# Editing a nanobody against a Streptomyces hydrolase

The target is an alpha/beta fold hydrolase from Streptomyces rimosus, possibly just one domain of it.

Target sequence: MTAAHDIEDIRVVAPDGVEIAVRDHGGNGPALLLLHGAGRNLVDWELVGPLLAEGHRVVAMDLRGHGKSGGGDEPWTFEGAVADVGAVLEELGIAGAVVVGHSLGGMVAACCLEGLDGTLGAVNLDGHGMGRAEQYVGLDRGYVERRLGEVW

Starting nanobody: QVQLQESGGGLVQAGGSLRLSCAVSGSLLAIVIVDWYRQAPGKQRELVASLDFLGRTNYADSVKGRFTITRDNAKNTVYLQMNSLKPEDTAVYYCHAQVFLRGSDSEPYDYWGQGTQVTVSS

Backbone model:
């Protein structure tokens, strides 16, 4: 029986000095990096992250200017967000990952596929206009696993 | 909360050039896509050029090779370079952008500028 690994909160310094908040859900297997949507934070992955970790190495992060990450007082760019992903993967020793993003995070994932070495794939999870809490209660393992199947 | 302001229109002789600018300002988080549209009197508004967040461009067949869309991320400004202008290019040109807003937990929104007149004389 494979138990879920301990969750660990980490801070990673991006190349421009911005600190990125990271939640390491652990796990073994193909790596997944989880990105929340605009105005959200890594807590959105608290229900699904541990479940995915039963078969993947799972890491979530706060995009710059969100949650507990820095950079909120600077112009936001996709290039900066991609560099943050690169810094997180490098710090954690993850040579390759599928980047899984919700809404804005999915666009960052697409940018990673285009411009970040080590991006093995990108999954864009659509957001729905049901309100904040309802929007994120609907994310579950089955939905994410189905979308990952579309990448693999 | 986001405003688009076009500039650079005017009167030009056929064969000439103009550069349109679109300044994007306000509570902007990220730009998904920026477009130029045009509308001649009595005609439907048509897409002229687009530039998305991945840097991919698309052009109407009627302007391909003559028009170039670019972006200056530092200034949040989009340009349309229009070369080899023809009388058929006479229209009001509109900037359009789809953006995520700062401080919003919402889908991206569409914004339009007021338009700038381009008149190409023969």
């Amino acid at each position: 029986m494979t138990a879920a690994h301990d969750i660990e909160d980490i801070r990673v310094v991006a190349p421009d000095g911005v600190e990125i908040a990271v939640r390491d859900h652990g796990g073994n297997g193909p790596a997944l990096l989880l990105l929340h949507g605009a105005g959200r934070n890594l807590v959105d992955w608290e229900l699904v992250g541990p479940l995915l970790a039963e078969g993947h190495r799972v890491v979530a992060m706060d995009l710059r200017g969100h949650g507990k990450s820095g950079g909120g007082d600077e112009p936001w760019t996709f290039e900066g967000a991609v560099a943050d992903v690169g810094a997180v993967l490098e710090e954690l020793g993850i040579a390759g990952a599928v980047v899984v993003g919700h809404s804005l995070g999915g666009m960052v994932a697409a940018c990673c596929l285009e411009g970040l070495d080590g991006t093995l794939g990108a999954v864009n999870l659509d957001g729905h206009g049901m309100g904040r809490a309802e929007q994120y209660v609907g994310l579950d393992r089955g939905y994410v696993e189905r979308r990952l199947g579309e990448v693999w | 909360q986001v405003q688009l302001q076009e500039s650079g229109g005017g009167l030009v002789q056929a064969g000439g050039s103009l550069r349109l600018s679109c300044a994007v300002s306000g509570s902007l988080l990220a730009i998904v896509i920026v477009d130029w549209y045009r509308q001649a009197p009595g005609k439907q508004r048509e897409l002229v050029a687009s530039l998305d967040f991945l840097g991919r461009t698309n052009y109407a067949d009627s302007v391909k090779g003559r028009f170039t869309i670019t972006r200056d991320n530092a200034k949040n400004t989009v340009y349309l370079q229009m070369n080899s202008l023809k009388p058929e290019d006479t229209a009001v040109y509109y900037c359009h952008a789809q953006v995520f807003l700062r401080g919003s937990d919402s889908e991206p929104y569409d914004y339009w500028g007021q338009g700038t007149q381009v008149t190409v004389s023969s």

The target's site combines helical residues, including Phe78, Leu104, Met107, Ala110 and Cys111, with strand residue His102 and loop residues such as Gly37 to Arg40, His66, Trp76 and Ser103.

Numbering is sequential along each chain, and residues below belong to the nanobody unless marked as the target's. Every structure, gain, loss and neutral effect described here is computed rather than measured. Each trial is compared with the parent sequence, the best design so far.

## Trial 1

What do p.Ala30Leu and p.Asp105Pro do?

Result: The pair is predicted to be harmful. In CDR1, Leu30 keeps alanine's contacts with target Trp76 and Phe78 and adds target Leu104. In CDR3, proline removes the salt bridge to target Arg40, a loss that may outweigh the extra packing.

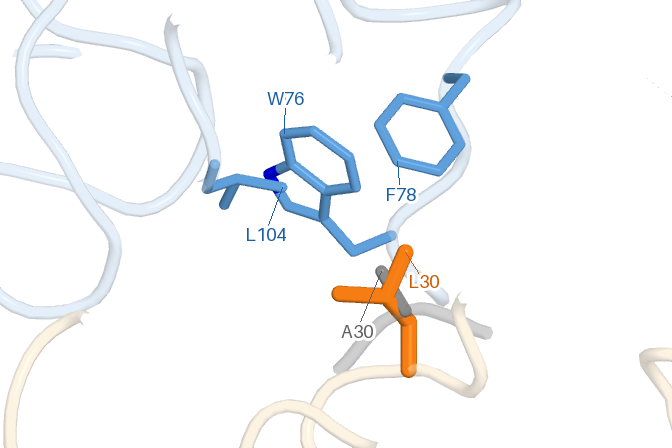
The p.Ala30Leu edit, with the old side chain gray, the new one orange, and target Trp76, Phe78 and Leu104 blue. Here and below, any dashes link polar atoms that lie close in one sampled model; the text follows the consensus of the predictions, so the two can differ.

## Trial 2

How does CDR2 respond to p.Phe53Leu and p.Leu54Val?

Result: These edits are predicted to be very harmful. Phe53 originally rests against target Phe78, Met107, Ala110 and Cys111, with Leu54 sharing the last two. The variant cannot be placed reliably, perhaps because smaller side chains underfill this hydrophobic patch.

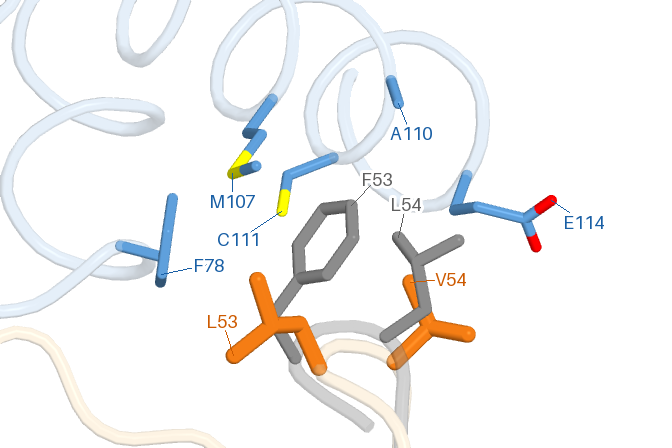
Edits p.Phe53Leu and p.Leu54Val, overlaid on the parent's pose beside target Phe78, Met107 and Cys111.

## Trial 3

What follows from p.Leu29Phe, p.Asp105Glu and p.Glu107Tyr?

Result: A strongly harmful effect is predicted. In the parent sequence, Leu29 meets target His66 and Trp76, Asp105 pairs with target Arg40, and Glu107 grazes target His128. Although Glu105 preserves the charge, no dependable pose emerges to explain the loss.

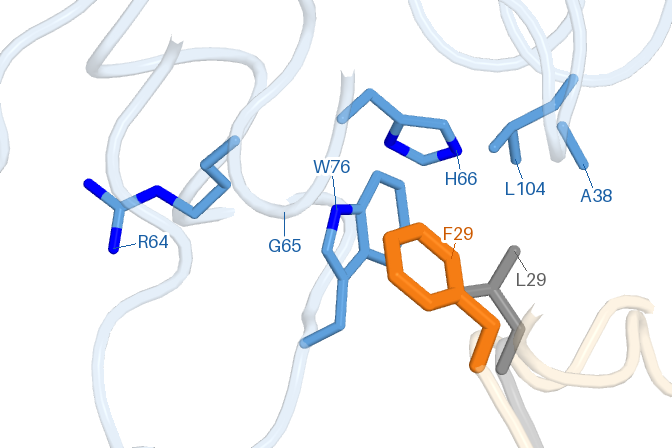
Edit p.Leu29Phe near target His66, Trp76 and Leu104.

## Trial 4

How do p.Ala30Leu, p.Ile31Leu and p.Leu54Tyr fare?

Result: Together they are predicted to be very harmful, leaving the placement uncertain. Ala30 and, marginally, Ile31 originally touch target Phe78, while Leu54 covers target Ala110 and Cys111. Enlarging positions 30 and 54 may crowd these surfaces.

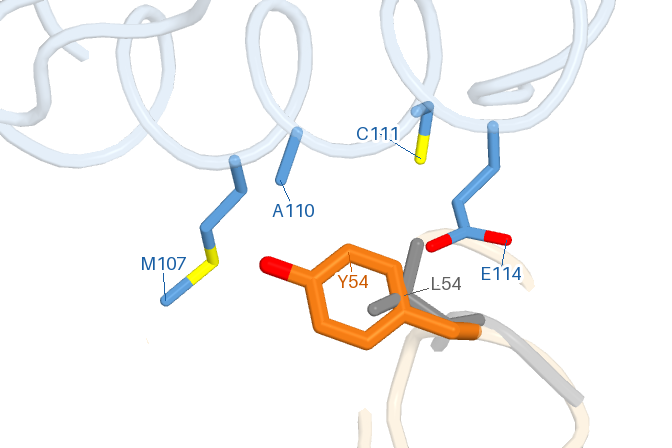
Edit p.Leu54Tyr, overlaid on the parent's pose beside target Ala110, Cys111 and Glu114.

## Trial 5

What happens with p.Ile31Leu, p.Phe100Leu and p.Arg102Val?

Result: The set is predicted to be severely harmful, with no trustworthy pose. It removes the CDR3 ring lying against target Ala38, Leu104 and Met107, and the arginine that hydrogen-bonds to target Glu74's backbone. Lost aromatic packing is a plausible cause, but no edit is isolated.

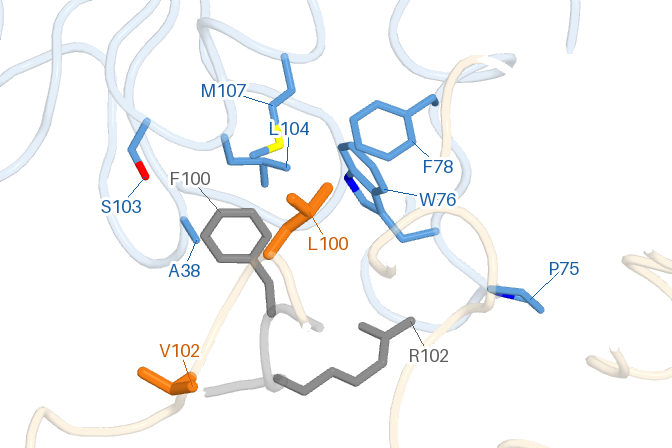
Edits p.Phe100Leu and p.Arg102Val, overlaid on the parent's pose near target Ala38, Trp76 and Met107.

## Trial 6

What is the effect of p.Val32Gln with p.Phe53Val?

Result: It is predicted to be very harmful. Both original side chains lean on target Met107, and the variant has no reliable placement. A polar amide and a much smaller side chain probably suit this nonpolar surface poorly.

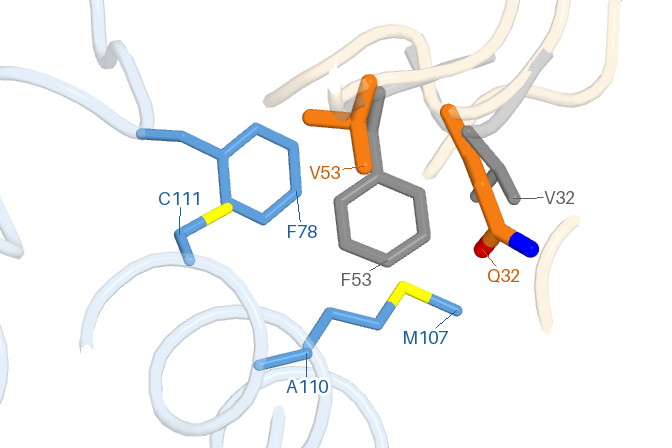
Edits p.Val32Gln and p.Phe53Val, overlaid on the parent's pose beside target Phe78 and Met107.

## Trial 7

How does p.Leu29Phe combine with p.Asp105Tyr?

Result: The combination is predicted to be harmful. Phe29 keeps leucine's partners and adds target Leu104, but Ala30 loses target Phe78. Tyr105 lies against target Gly39 and Arg40, which may be a poor exchange for the salt bridge.

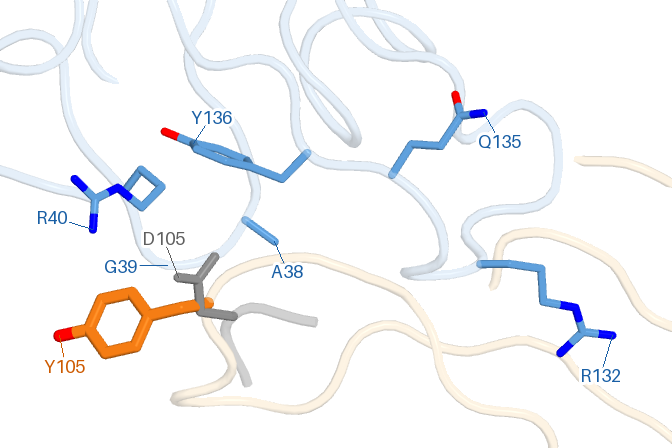
Edit p.Asp105Tyr near target Gly39 and Arg40.

## Trial 8

What do p.Leu29Asn and p.Ser104Gln bring?

Result: They are predicted to be highly harmful, and the pose is unresolved. Asparagine may be too polar to replace leucine against target His66 and Trp76. Glutamine also adds bulk where Ser104 only brushes target Ala38 and Gly39.

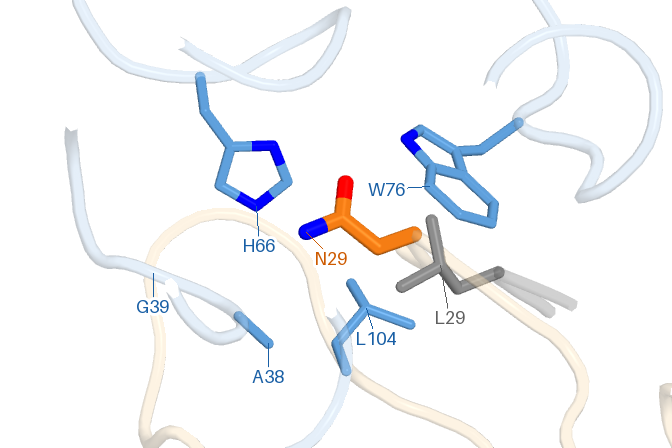
Edit p.Leu29Asn beside target His66 and Trp76.

## Trial 9

How does the design take p.Val32Pro and p.Asp105Asn?

Result: The outcome is predicted to be very harmful, without a convincing pose. Proline may distort CDR1 where valine meets target Met107, while asparagine lacks the charge that pairs with target Arg40.

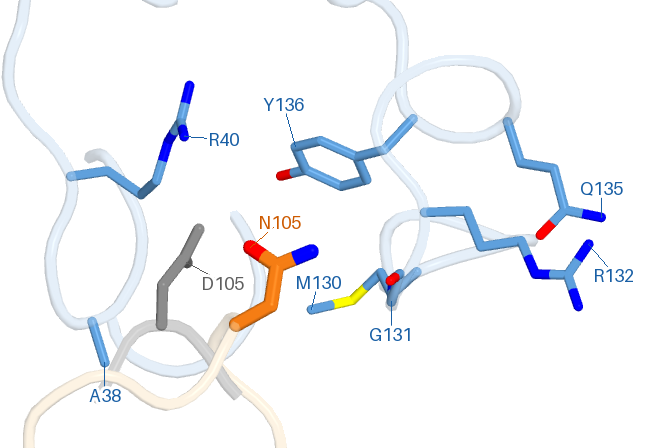
Edit p.Asp105Asn near target Ala38 and Arg40.

## Trial 10

What changes with p.Phe53Tyr and p.Arg102Tyr?

Result: This pair is predicted to be harmless but no improvement, so the parent sequence stays. Tyr53 keeps all of phenylalanine's contacts, suggesting that either ring fits. Tyr102 loses the hydrogen bond to target Glu74, while Ser106 gains one to target Ala38's backbone, possibly compensating.

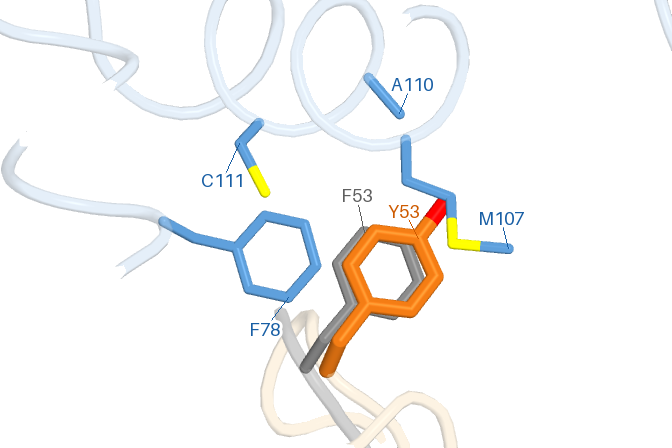
Edit p.Phe53Tyr with target Phe78, Met107, Ala110 and Cys111.

## Trial 11

How does CDR3 respond to p.Ser104Gly and p.Ser106Asp?

Result: The change is predicted to be helpful, and both edits enter the parent sequence. Position 104 still only skims target Ala38 and Gly39. Whereas Ser106 has no consistent partner, Asp106 sits against target Gly37 and hydrogen-bonds to target His102, Ser103 and the Ala38 backbone. Its carboxylate probably suits this cluster of donors, and glycine may help the loop bend.

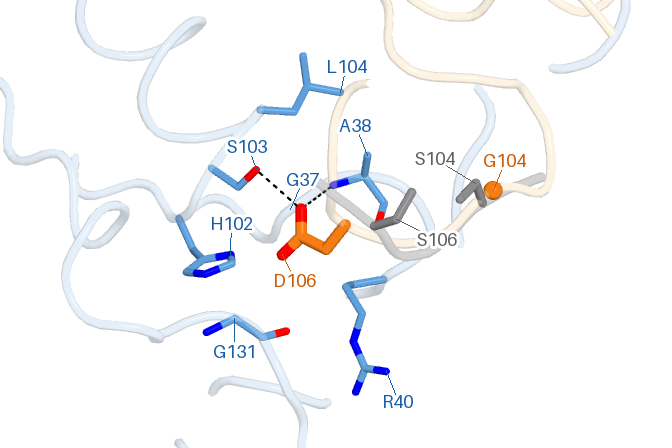
Edits p.Ser104Gly and p.Ser106Asp near target Ala38, His102 and Ser103.

## Trial 12

What comes of p.Ile31Leu, p.Leu54Lys and p.Asp106Tyr?

Result: A very harmful effect is predicted, and the nanobody's position becomes uncertain. Tyrosine is unlikely to reproduce aspartate's compact hydrogen-bond network, and lysine brings charge to the nonpolar contact with target Ala110 and Cys111.

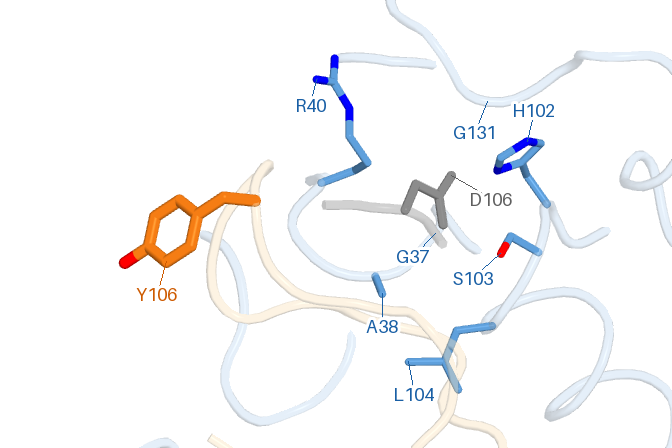
Edit p.Asp106Tyr, overlaid on the parent's pose near target Ala38, His102 and Ser103.

## Trial 13

How do p.Leu29Ser, p.Arg102Pro and p.Asp106Leu perform?

Result: They are predicted to be strongly harmful. Ser29 hardly reaches target His66 and Trp76, and Pro102 loses arginine's hydrogen bonds to the backbones of target Gly72 and Glu74. Leu106 occupies aspartate's site, with a backbone hydrogen bond to target Ser103, but its side chain cannot accept any. Each loss could contribute.

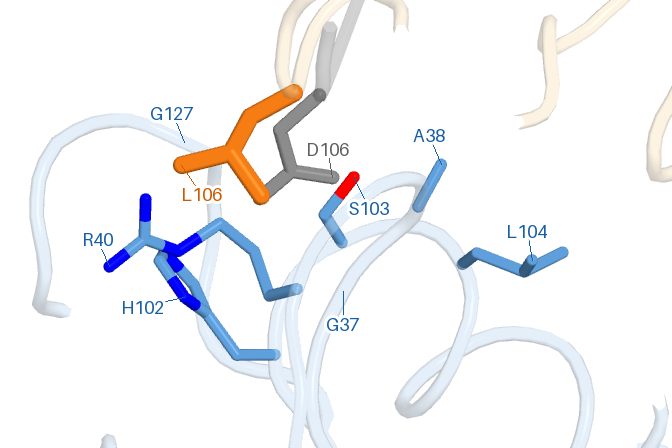
Edit p.Asp106Leu among target Gly37, Arg40, His102 and Ser103.

## Trial 14

What do p.Leu28Pro and p.Arg102Leu do?

Result: Together they are predicted to be helpful, and both join the parent sequence. The pose shifts, with Pro28 grazing target Gly72 where leucine has no regular contact. Leu102 trades arginine's bonds for backbone hydrogen bonds with target Gly39 and His66, and nestles against target His66 and Trp76 in place of Leu29. Ala30 exchanges target Phe78 for target Leu104, while framework Asn73 meets target Thr77 and hydrogen-bonds to target Glu79. The gain may reflect this whole rearrangement.

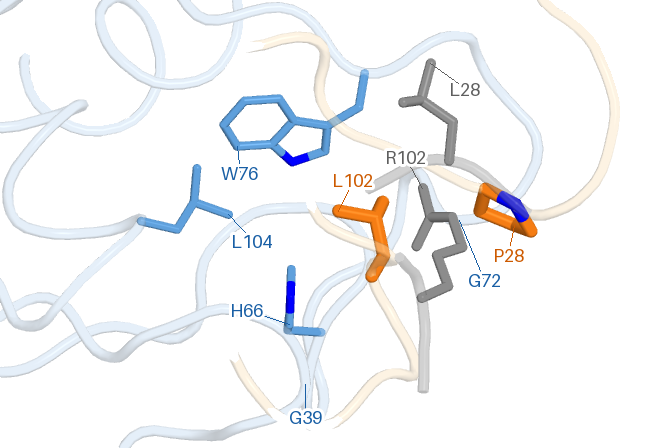
Edits p.Leu28Pro and p.Arg102Leu near target Gly39, His66, Gly72 and Trp76, with the old binder overlaid on the new pose.

## Trial 15

What follows from p.Phe53Leu, p.Gly104Ser and p.Asp106Ala?

Result: This set is predicted to be very harmful, yielding no dependable pose. It removes both the ring against target Phe78, Met107 and Cys111 and the carboxylate beside target His102 and Ser103, probably weakening separate anchors at once.

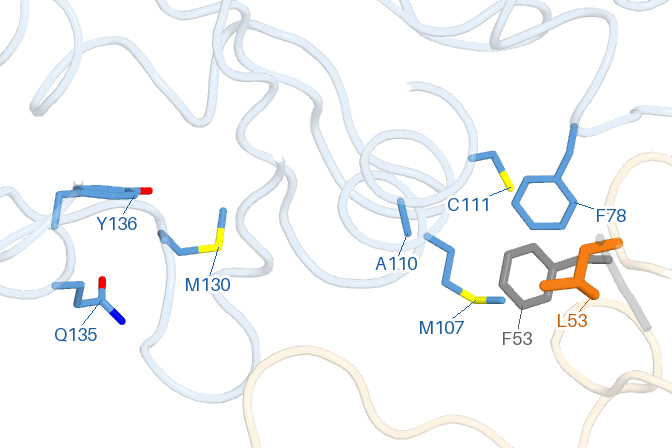
Edit p.Phe53Leu near target Phe78, Met107 and Cys111.

## Trial 16

How do p.Phe53Met and p.Pro108Arg fare?

Result: The pair is predicted to be severely harmful, and the complex cannot be modelled confidently. Flexible methionine may be a poor substitute for a flat ring on the helical patch. Pro108 has no lasting target contact, although replacing it could alter CDR3's shape.

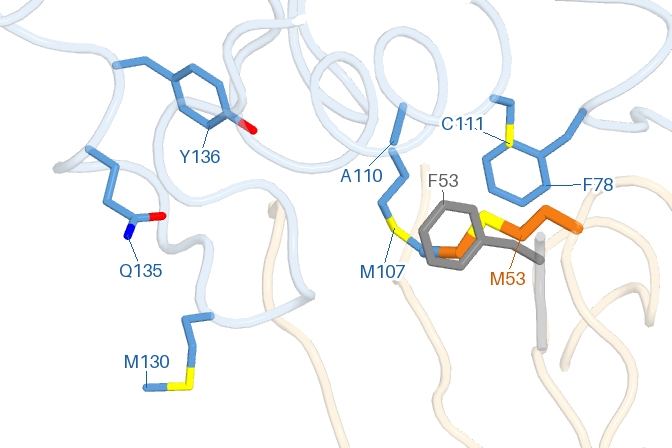
Edit p.Phe53Met beside target Phe78, Met107 and Cys111.

## Trial 17

What happens with p.Leu29Phe, p.Ile33Thr and p.Pro108Leu?

Result: The combination is predicted to be helpful and passes into the parent sequence. Position 29 only brushes target Trp76 before and after, positions 33 and 108 remain without stable partners, and Ala30 loses target Leu104. These contacts do not explain the gain.

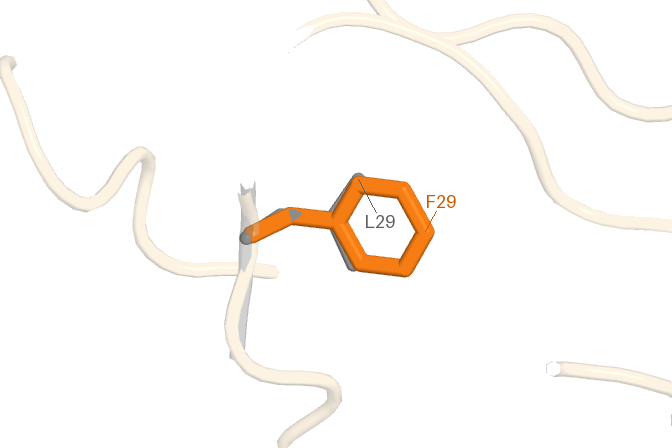
Edit p.Leu29Phe, with no target residue close enough to draw.

## Trial 18

What is the effect of p.Gly103Pro with p.Asp106Ile?

Result: It is predicted to be very harmful, with no reliable placement. Proline may constrain the loop where glycine skims target Gly39, and isoleucine's side chain cannot replace aspartate's hydrogen bonds to target Ala38, His102 and Ser103.

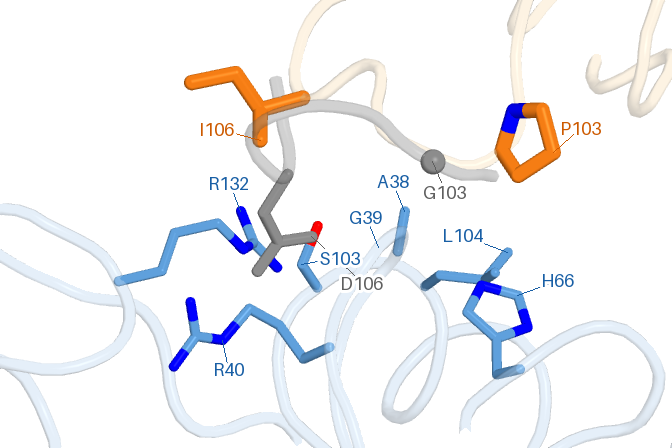
Edits p.Gly103Pro and p.Asp106Ile near target Ala38, Gly39 and Ser103.

## What this target wants

The best design comes from trial 17 and is predicted to be far better than the start, with a confidently modelled interface. It carries p.Leu28Pro, p.Leu29Phe, p.Ile33Thr, p.Arg102Leu, p.Ser104Gly, p.Ser106Asp and p.Pro108Leu.

Final nanobody: QVQLQESGGGLVQAGGSLRLSCAVSGSPFAIVTVDWYRQAPGKQRELVASLDFLGRTNYADSVKGRFTITRDNAKNTVYLQMNSLKPEDTAVYYCHAQVFLLGGDDELYDYWGQGTQVTVSS

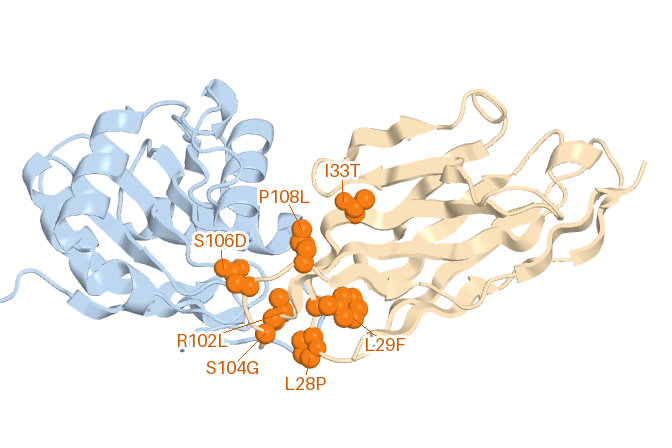
The final complex, with the target pale blue, the binder pale orange, and side chains that differ from the start as orange spheres.

The predictions favor hydrophobic cover for the target's helical patch: an aromatic ring at position 53 against target Phe78, Met107 and Cys111, supported by Val32, Leu54 and Phe100. They also favor Leu102 against target His66 and Trp76 with its backbone free to hydrogen-bond, and small Ala30 beside that tryptophan. Polar anchoring comes from Asp106 at target Ala38, His102 and Ser103, and from Asn73 at target Glu79.

The predictions disfavor nonaromatic residues at 53, loss of the carboxylate at 106, and polar replacements at hydrophobic contacts. Every variant replacing Asp105 also fares worse, although its salt bridge is not among the final contacts. Because every trial combines edits, these preferences for individual positions remain inferences.